Designing a nanobody against a Dietzia RelE/ParE family toxin

The target is a RelE/ParE family toxin from a type II toxin-antitoxin system of Dietzia. Its binding site combines a stretch of strand, loop and helix near the N-terminus with loop and strand residues from later in the chain.

Target sequence: MDVEYATKKLERTCNSSRLLKKEFGAPAGKAVEKRIVQLRTADCMDDLKYVTGKWHEMSGDLKGEWAAHLTPNWRIVVVPVGNDAVQVVRIEDYH

Starting nanobody, 119 residues: EVQLVESGGGLVQPGGSLRLSCAASGFDFDDYYMSWVRQAPGKGLEWVSYIGYDGKKINYADSVKGRFTISRDNSKNTLYLQMNSLRAEDTASYYCARNVYNPYYFDVWGQGTLVTVSS

The predicted pose of the binder on its target:
């Protein structure tokens, strides 16, 4: 799928291993890189059910959000855009 | 200190055109997706259009496709909506909104500008 980003800052951060490590630490930063590769490789959201990271659809909003685990305390949240794209919305700590 | 201020609303005949502007201040305008949202009298909010932070990702509600054009000028911190072929059903208050981490969530709103389409 085509991977988009909700903000310019998020795009810059997610495309830099150094900024990912600085912002989220090495384990979570590496996990973000893996989740983005998974998103790029997948043809649709349903494909994510067959890869690591515990991808799941969250509670129903306007378009529904999907999340994957990065570490026990951190997750990546995305939203599908049409049938062939996905937007990275946020990376958050959710103790 | 974060502000969005809409302008350019008014009374226009069916088939007419208007250009709305939204001046942004107090934040890094070129970091965010921006949206137009409208509310017809006595009705709920209807999302109209969004534009990505660099102006490349654009989307419209089906009700306005081909008639409305969203744009932005990041050097002026300004969002625009060109509205052509206006219809009576386009009568609404038009709000500029900042998207937050989702193209469908908005955390900063303007006061709105009224567009009335009437013969």
């Amino acid at each position: 799928m085509d991977v988009e980003y909700a903000t310019k800052k998020l795009e810059r951060t997610c495309n830099s291993s150094r900024l990912l490590k600085k912002e989220f630490g090495a384990p979570a930063g590496k996990a973000v890189e893996k989740r983005i590769v998974q998103l790029r490789t997948a043809d649709c959201m349903d494909d994510l059910k067959y890869v690591t990271g515990k991808w799941h659809e969250m509670s129903g909003d306007l378009k529904g959000e999907w999340a994957a685990h990065l570490t026990p305390n951190w997750r990546i949240v995305v939203v599908p855009v049409g049938n062939d794209a996905v937007q990275v919305v946020r990376i958050e700590d959710y103790h | 200190e974060v502000q969005l201020v809409e302008s350019g609303g008014g009374l226009v005949q069916p088939g007419g055109s208007l250009r709305l502007s939204c001046a942004a201040s107090g934040f890094d305008f070129d970091d965010y997706y921006m949206s137009w949202v409208r509310q017809a009298p006595g009705k709920g909010l209807e999302w109209v259009s969004y534009i990505g932070y660099d102006g490349k990702k654009i989307n419209y509600a089906d009700s306005v496709k081909g008639r409305f054009t969203i744009s932005r000028d990041n050097s002026k911190n300004t969002l625009y909506l060109q509205m052509n072929s206006l219809r009576a059903e386009d009568t609404a208050s038009y709000y500029c909104a900042r998207n937050v981490y989702n193209p469908y969530y908005f955390d900063v709103w303007g006061q709105g500008t009224l567009v009335t389409v009437s013969s």

All structures and binding effects described here are computed, and none is measured. Numbering runs sequentially along each chain, without an antibody scheme. Each candidate makes one substitution in the parent, meaning the best design so far, and CDR1 to CDR3 are the nanobody's binding loops.

1. Problem: Would Y101F make a stronger or a weaker candidate for binding the target? Solution: Far weaker, the prediction suggests. In the parent, CDR3 residue Y101 rests against target R90, but with phenylalanine the binder cannot be placed reliably. Only a hydroxyl is removed, so that group appears to matter, although the R90 contact does not explain why.

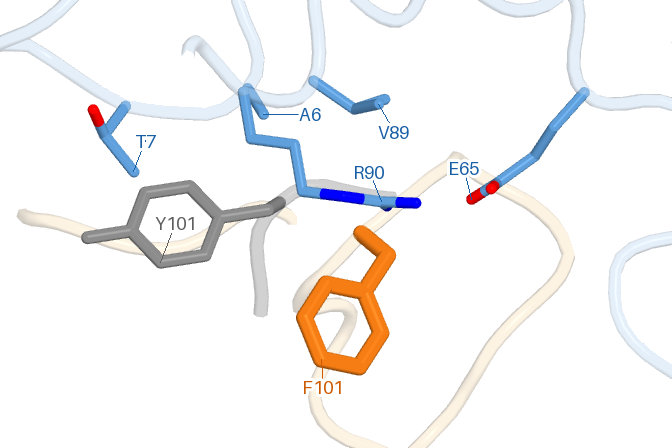
Y101F is shown with the old side chain in gray, the new one in orange, and target residues including E65, V89 and R90 in blue. These views use one predicted model apiece and draw its polar contacts as dashes; a bond that most other predictions lack is treated as absent in the text.

2. Problem: If we swap in Y53F, does the binder hold onto the target any differently? Solution: Yes, it is predicted to lose much of its hold. Y53 in CDR2 lies against target T7, K8 and E11 and hydrogen bonds to E11. Phenylalanine keeps the ring but gives no dependable pose, which suggests that the hydroxyl's bond helps anchor the binder.

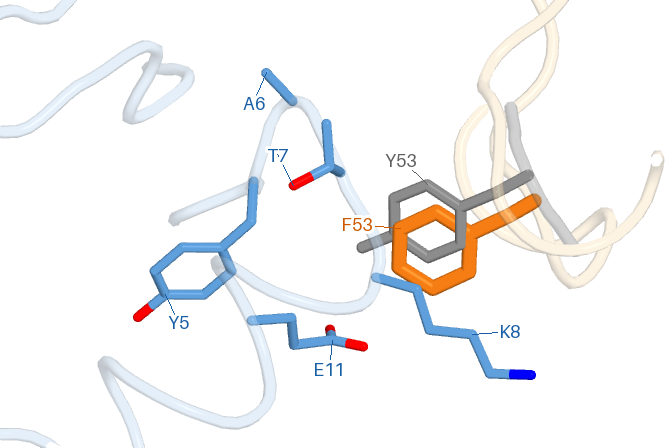
Y53F is shown beside target T7, K8 and E11.

3. Problem: After D31W, does the binder attach better than before? Solution: No, it is expected to attach far less well. D31 in CDR1 makes a backbone-to-backbone hydrogen bond with target K8, while its side chain bonds to the backbone of K8 and K9. No convincing complex emerges with tryptophan, which may be too bulky for so close an approach.

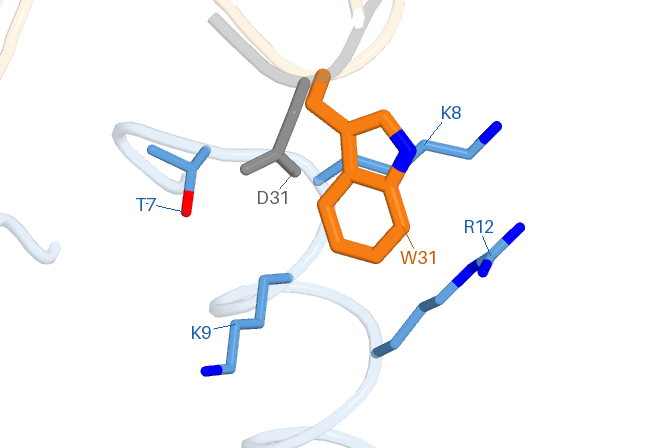
D31W is shown with target T7, K8, K9 and R12.

4. Problem: Hypothetically, would N102L make binding worse or better? Solution: Better, by prediction, and this candidate becomes the parent. N102 in CDR3 hydrogen bonds to target E65 and leans on V89. Leucine instead sits against target V81 and Q87, with a backbone hydrogen bond to Q87. Binder Y101 gains a hydrogen bond to target E65 and packing against E65 and V79, while binder Y33 loses its packing on target A6. The gain plausibly comes from matching leucine to a nonpolar strand surface while tyrosine takes over the polar partner.

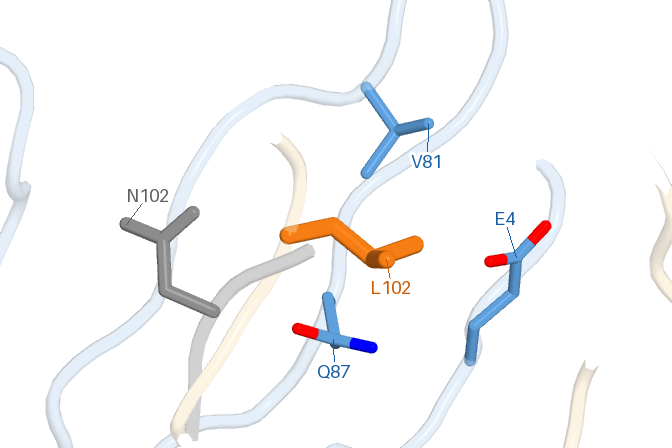
N102L is shown near target E4, V81 and Q87, with the old binder superimposed on the new pose.

5. Problem: Would Y33K make a stronger or a weaker candidate? Solution: Far weaker, as modelled. Y33 in CDR1 now only grazes target E4, Y5, A6 and Q87, yet lysine leaves the binder without a reliable placement. Such light contacts do not explain the loss; perhaps the aromatic ring supports the shape of the binding loops.

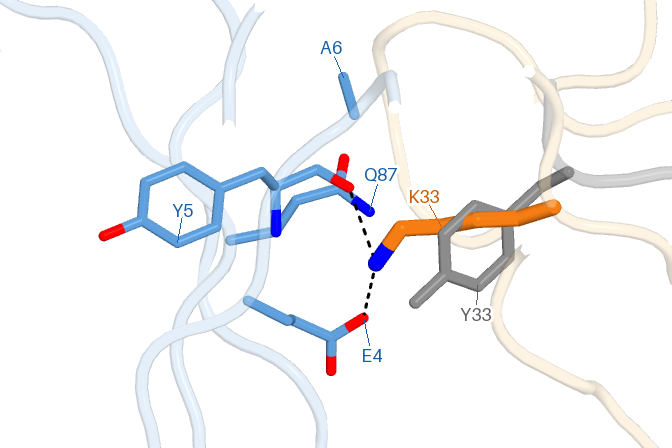
Y33K is shown with target E4, Y5, A6 and Q87.

6. Problem: If we swap in L102S, does the binder's hold change? Solution: Yes, its predicted hold drops sharply. The parent's leucine covers target V81 and Q87, whereas the serine candidate has no trustworthy pose. Serine could still make the backbone bond to Q87, so the likely cost is the missing nonpolar bulk.

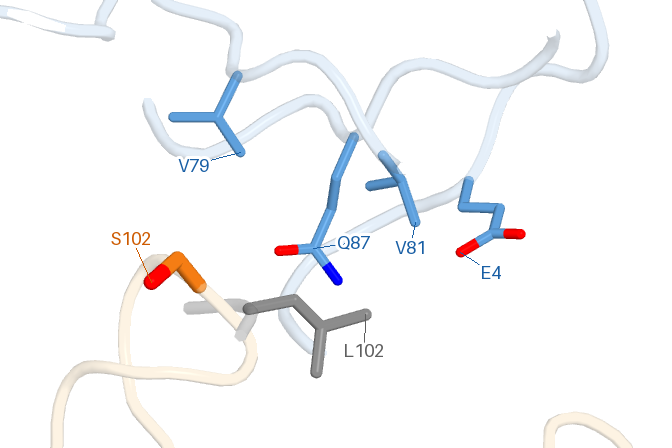
L102S is overlaid on the parent's pose beside target V79, V81 and Q87.

7. Problem: Can you say whether the binder attaches better after D31G? Solution: It is predicted to attach about as before, and the parent stays. Glycine keeps the backbone bond with target K8 but loses the side-chain bonds to K8 and K9. Either those bonds add little, or glycine's small size and flexibility make up for them.

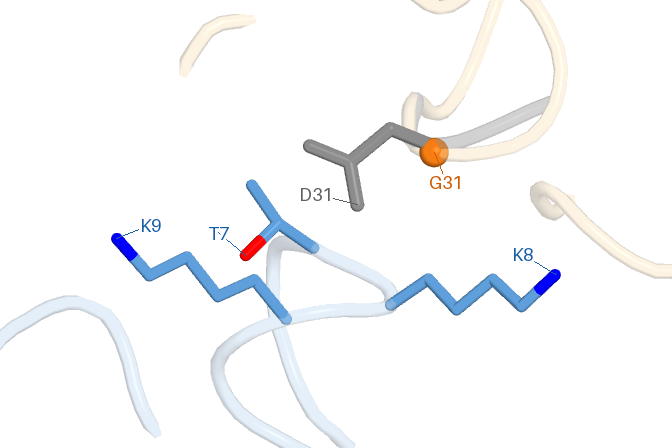
D31G is shown next to target T7, K8 and K9.

8. Problem: Hypothetically, would D30S make binding worse or better? Solution: Neither, by prediction, so D30 is retained. This CDR1 aspartate forms a salt bridge with target K8 in the starting design but only brushes it in the current parent. Serine brushes it too, suggesting that the charge contributes little here.

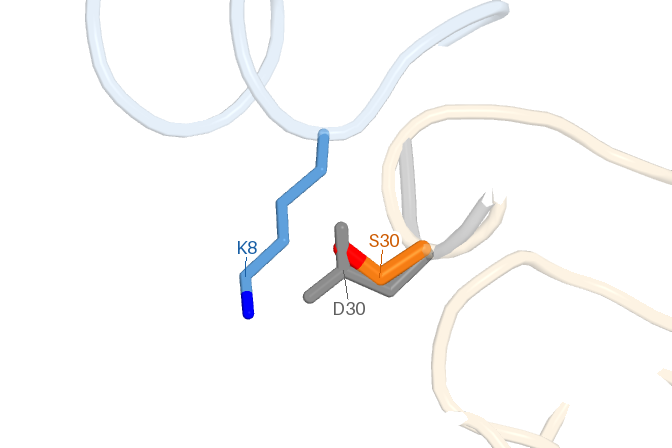
D30S is shown beside target K8.

9. Problem: Would Y53R give a stronger or a weaker binder? Solution: A far weaker one is predicted. Tyrosine's fit against target T7, K8 and E11 gives way to an uncertain placement. Arginine could in principle pair with E11, but its flexible chain probably cannot reproduce a ring holding a hydroxyl in place, and its charge may repel K8.

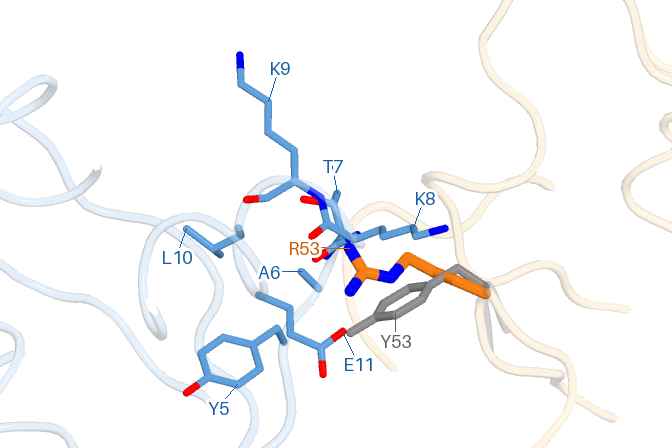
Y53R is overlaid on the parent's pose near target T7, K8 and E11.

10. Problem: With D31Q swapped in, does the binder hold on any differently? Solution: Yes, it loses hold in the prediction. Glutamine preserves the backbone-to-backbone bond with target K8 and bonds to the backbone of K9, but the side-chain bond to K8 disappears. Since glycine does without that bond, the more likely burden is fitting a longer side chain.

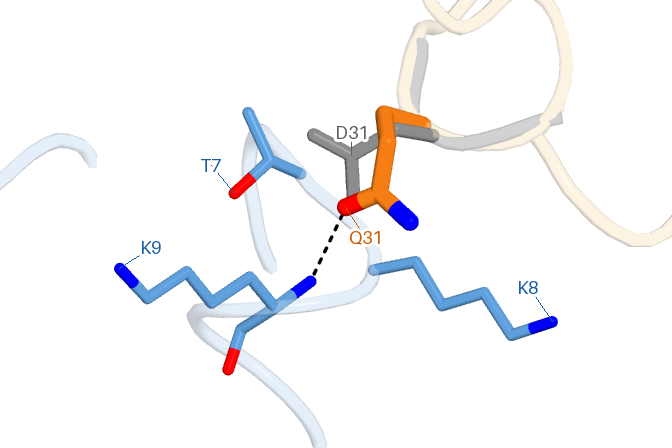
D31Q is shown with target T7, K8 and K9.

11. Problem: Does the binder attach better after D31V? Solution: No, its computed attachment is far poorer. Where aspartate bonds to the backbone of target K8 and K9, valine yields no credible complex. Its branched, nonpolar side chain may crowd those backbone groups while offering them no hydrogen bond partner.

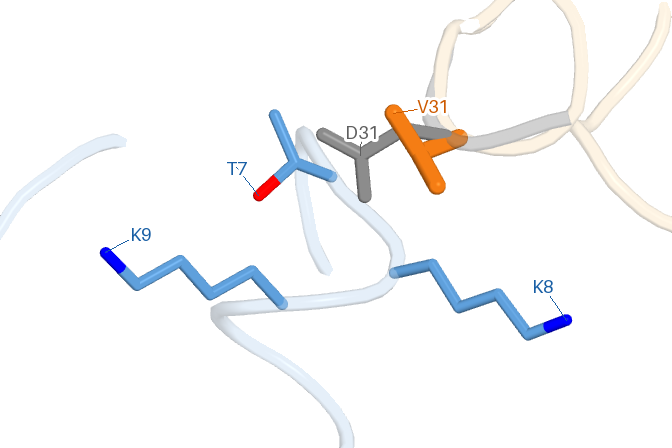
D31V is shown beside target T7, K8 and K9.

12. Problem: Would Y32L make this nanobody worse at binding or better? Solution: Neither, as modelled, and the parent is unchanged. Y32 in CDR1 rests on target T7, which leucine hardly reaches. The ring's packing therefore appears dispensable.

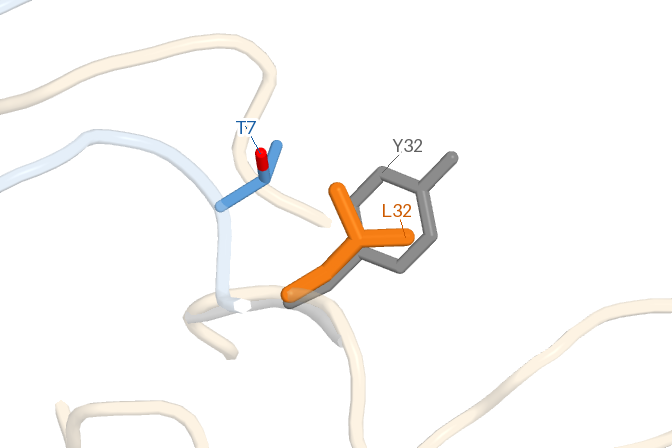
Y32L is shown next to target T7.

13. Problem: Would L102E make a stronger or a weaker candidate? Solution: Far weaker, the prediction suggests. Leucine fits against target V81 and Q87, but with glutamate no reliable pose is found. A carboxylate is costly to bury against valine, and together with the serine result this points to a preference for a sizeable nonpolar side chain.

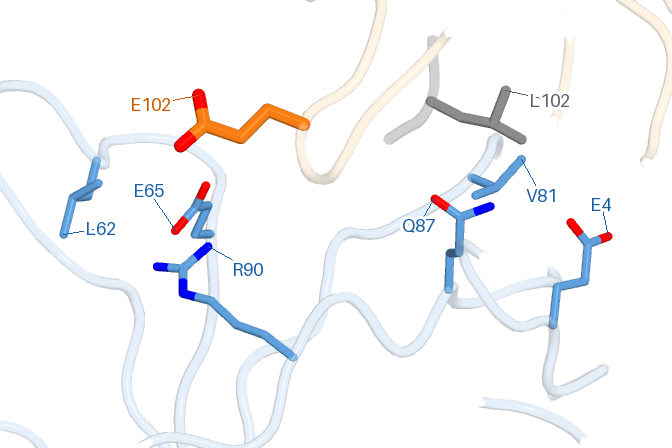
L102E is overlaid on the parent's pose among target E4, E65, V81, Q87 and R90.

14. Problem: If we swap in Y32T, does the binder hold on differently? Solution: Not really; the predicted hold is much the same, and the parent stays. Threonine gives up tyrosine's packing on target T7 and just skims A6. Binder D31 now packs against T7, which may offset the loss.

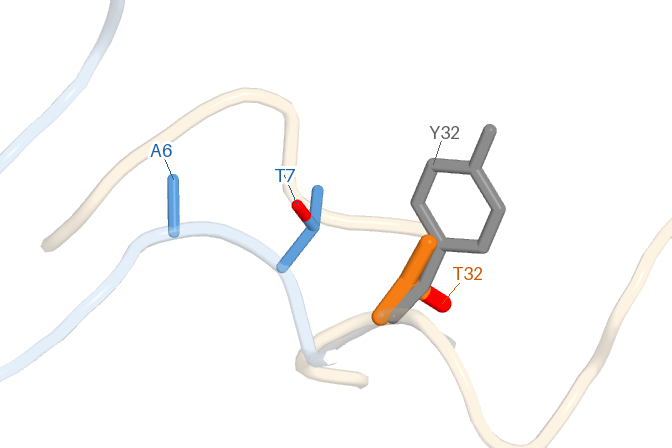
Y32T is shown with target A6 and T7.

15. Problem: After Y53H, does the binder attach better than before? Solution: No, it is expected to attach far less well, and its position on the target becomes uncertain. Histidine is aromatic and can hydrogen bond, but it is shorter than tyrosine. It probably cannot both lie against target T7 and K8 and reach E11.

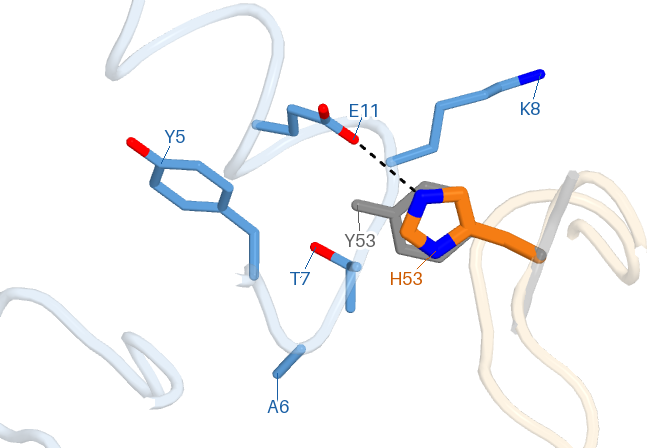
Y53H is shown near target T7, K8 and E11.

16. Problem: Hypothetically, would D31L make binding worse or better? Solution: Far worse, by prediction. Leucine branches like aspartate, but its side chain cannot bond to the backbone of target K8 and K9, and no dependable pose results. As with valine and tryptophan, nonpolar bulk seems unsuited to the start of this target helix.

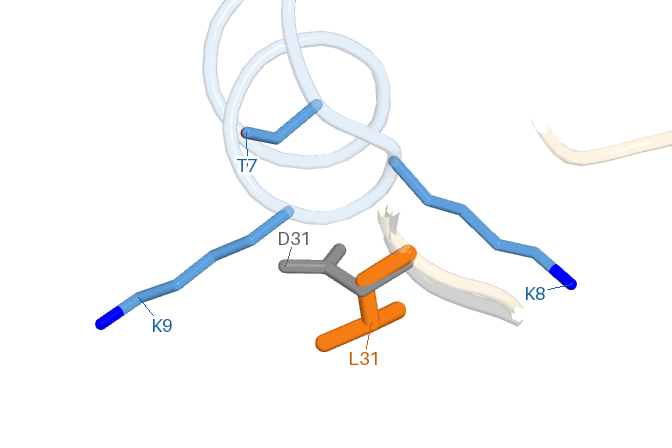
D31L is shown with target T7, K8 and K9.

17. Problem: Would Y32P make a stronger or a weaker candidate? Solution: Stronger, as modelled, and it becomes the parent, with N102L retained. Proline trades tyrosine's packing on target T7 for a faint contact with A6, and binder D31 settles against T7. Threonine produces the same pattern without a gain, so contacts alone do not explain this result. Proline's restricted backbone may hold CDR1 in a shape suited to binding.

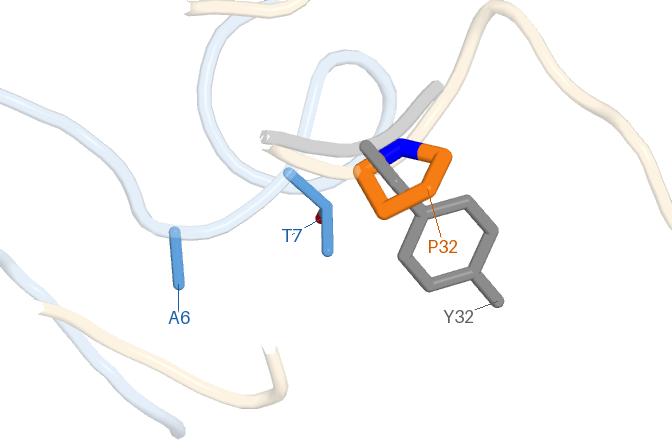
Y32P is shown beside target A6 and T7.

18. Problem: If we swap in Y105K, does the binder's hold change? Solution: Yes, it is predicted to hold on better, and the substitution joins N102L and Y32P in the parent. Neither tyrosine nor lysine at this CDR3 position keeps a persistent contact with the target, so the contacts offer no explanation. An indirect effect on loop shape or overall charge is possible.

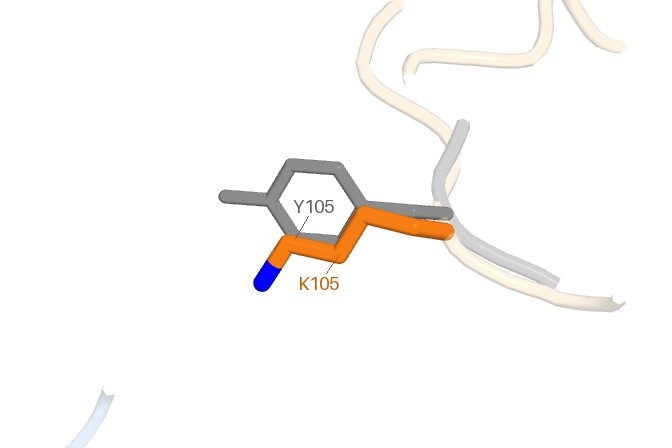
Y105K is shown with no target residue close enough to draw.

19. Problem: Can you say whether the binder attaches better after Y33W? Solution: It is expected to attach about as before, so the parent keeps Y33. Tyrosine lightly touches target E4, Y5, A6 and Q87, whereas tryptophan hydrogen bonds to the Y5 backbone and packs against A6. These added contacts bring no clear benefit. Set beside the lysine result, this suggests that an aromatic ring matters more here than its particular contacts.

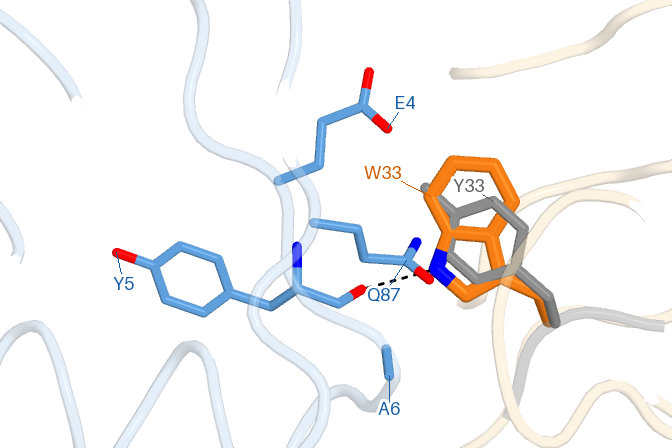
Y33W is shown with target E4, Y5, A6 and Q87.

The best design overall carries Y32P, N102L and Y105K. It is predicted to bind far better than the starting nanobody, and its interface is modelled with confidence.

Final sequence: EVQLVESGGGLVQPGGSLRLSCAASGFDFDDPYMSWVRQAPGKGLEWVSYIGYDGKKINYADSVKGRFTISRDNSKNTLYLQMNSLRAEDTASYYCARNVYLPYKFDVWGQGTLVTVSS

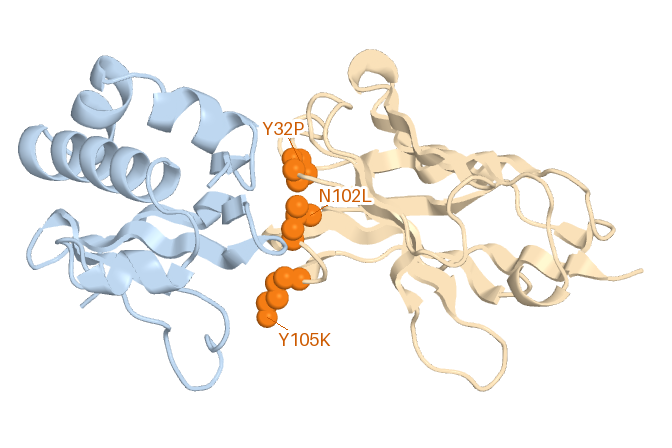
The whole final complex is shown with the target in pale blue, the binder in pale orange, and the side chains from Y32P, N102L and Y105K as orange spheres.

What does this target want from a binder? The predictions favor an interface carried by two patches. At the first, binder D31 and Y53 meet the target's N-terminal loop and helix. Position 53 favors tyrosine, with its ring against target T7, K8 and E11 and its hydroxyl bonded to E11. Position 31 favors a small residue that permits the backbone bond with target K8: aspartate also bonds to the K8 and K9 backbone through its side chain, though glycine does about as well. In the final model, binder D30 and K57 add salt bridges to target K8 and E4, respectively, but D30 appears replaceable in an earlier parent and K57 is untested.

At the second patch, CDR3 meets the target's strands and the loop bearing E65. The predictions favor leucine at binder position 102, which packs against target Q87 and makes a backbone bond to it. They also favor tyrosine at 101, which in the final design bonds to target E65 and lies against E65, V79 and V89. Around these patches, they favor proline at binder position 32, an aromatic ring at 33 and lysine at 105, probably for indirect reasons.

For predicted binding, the substitutions to avoid are phenylalanine, histidine or arginine at 53, phenylalanine at 101, serine or glutamate at 102, and lysine at 33. At 31, glutamine is unfavorable, and nonpolar valine, leucine and tryptophan are much more so.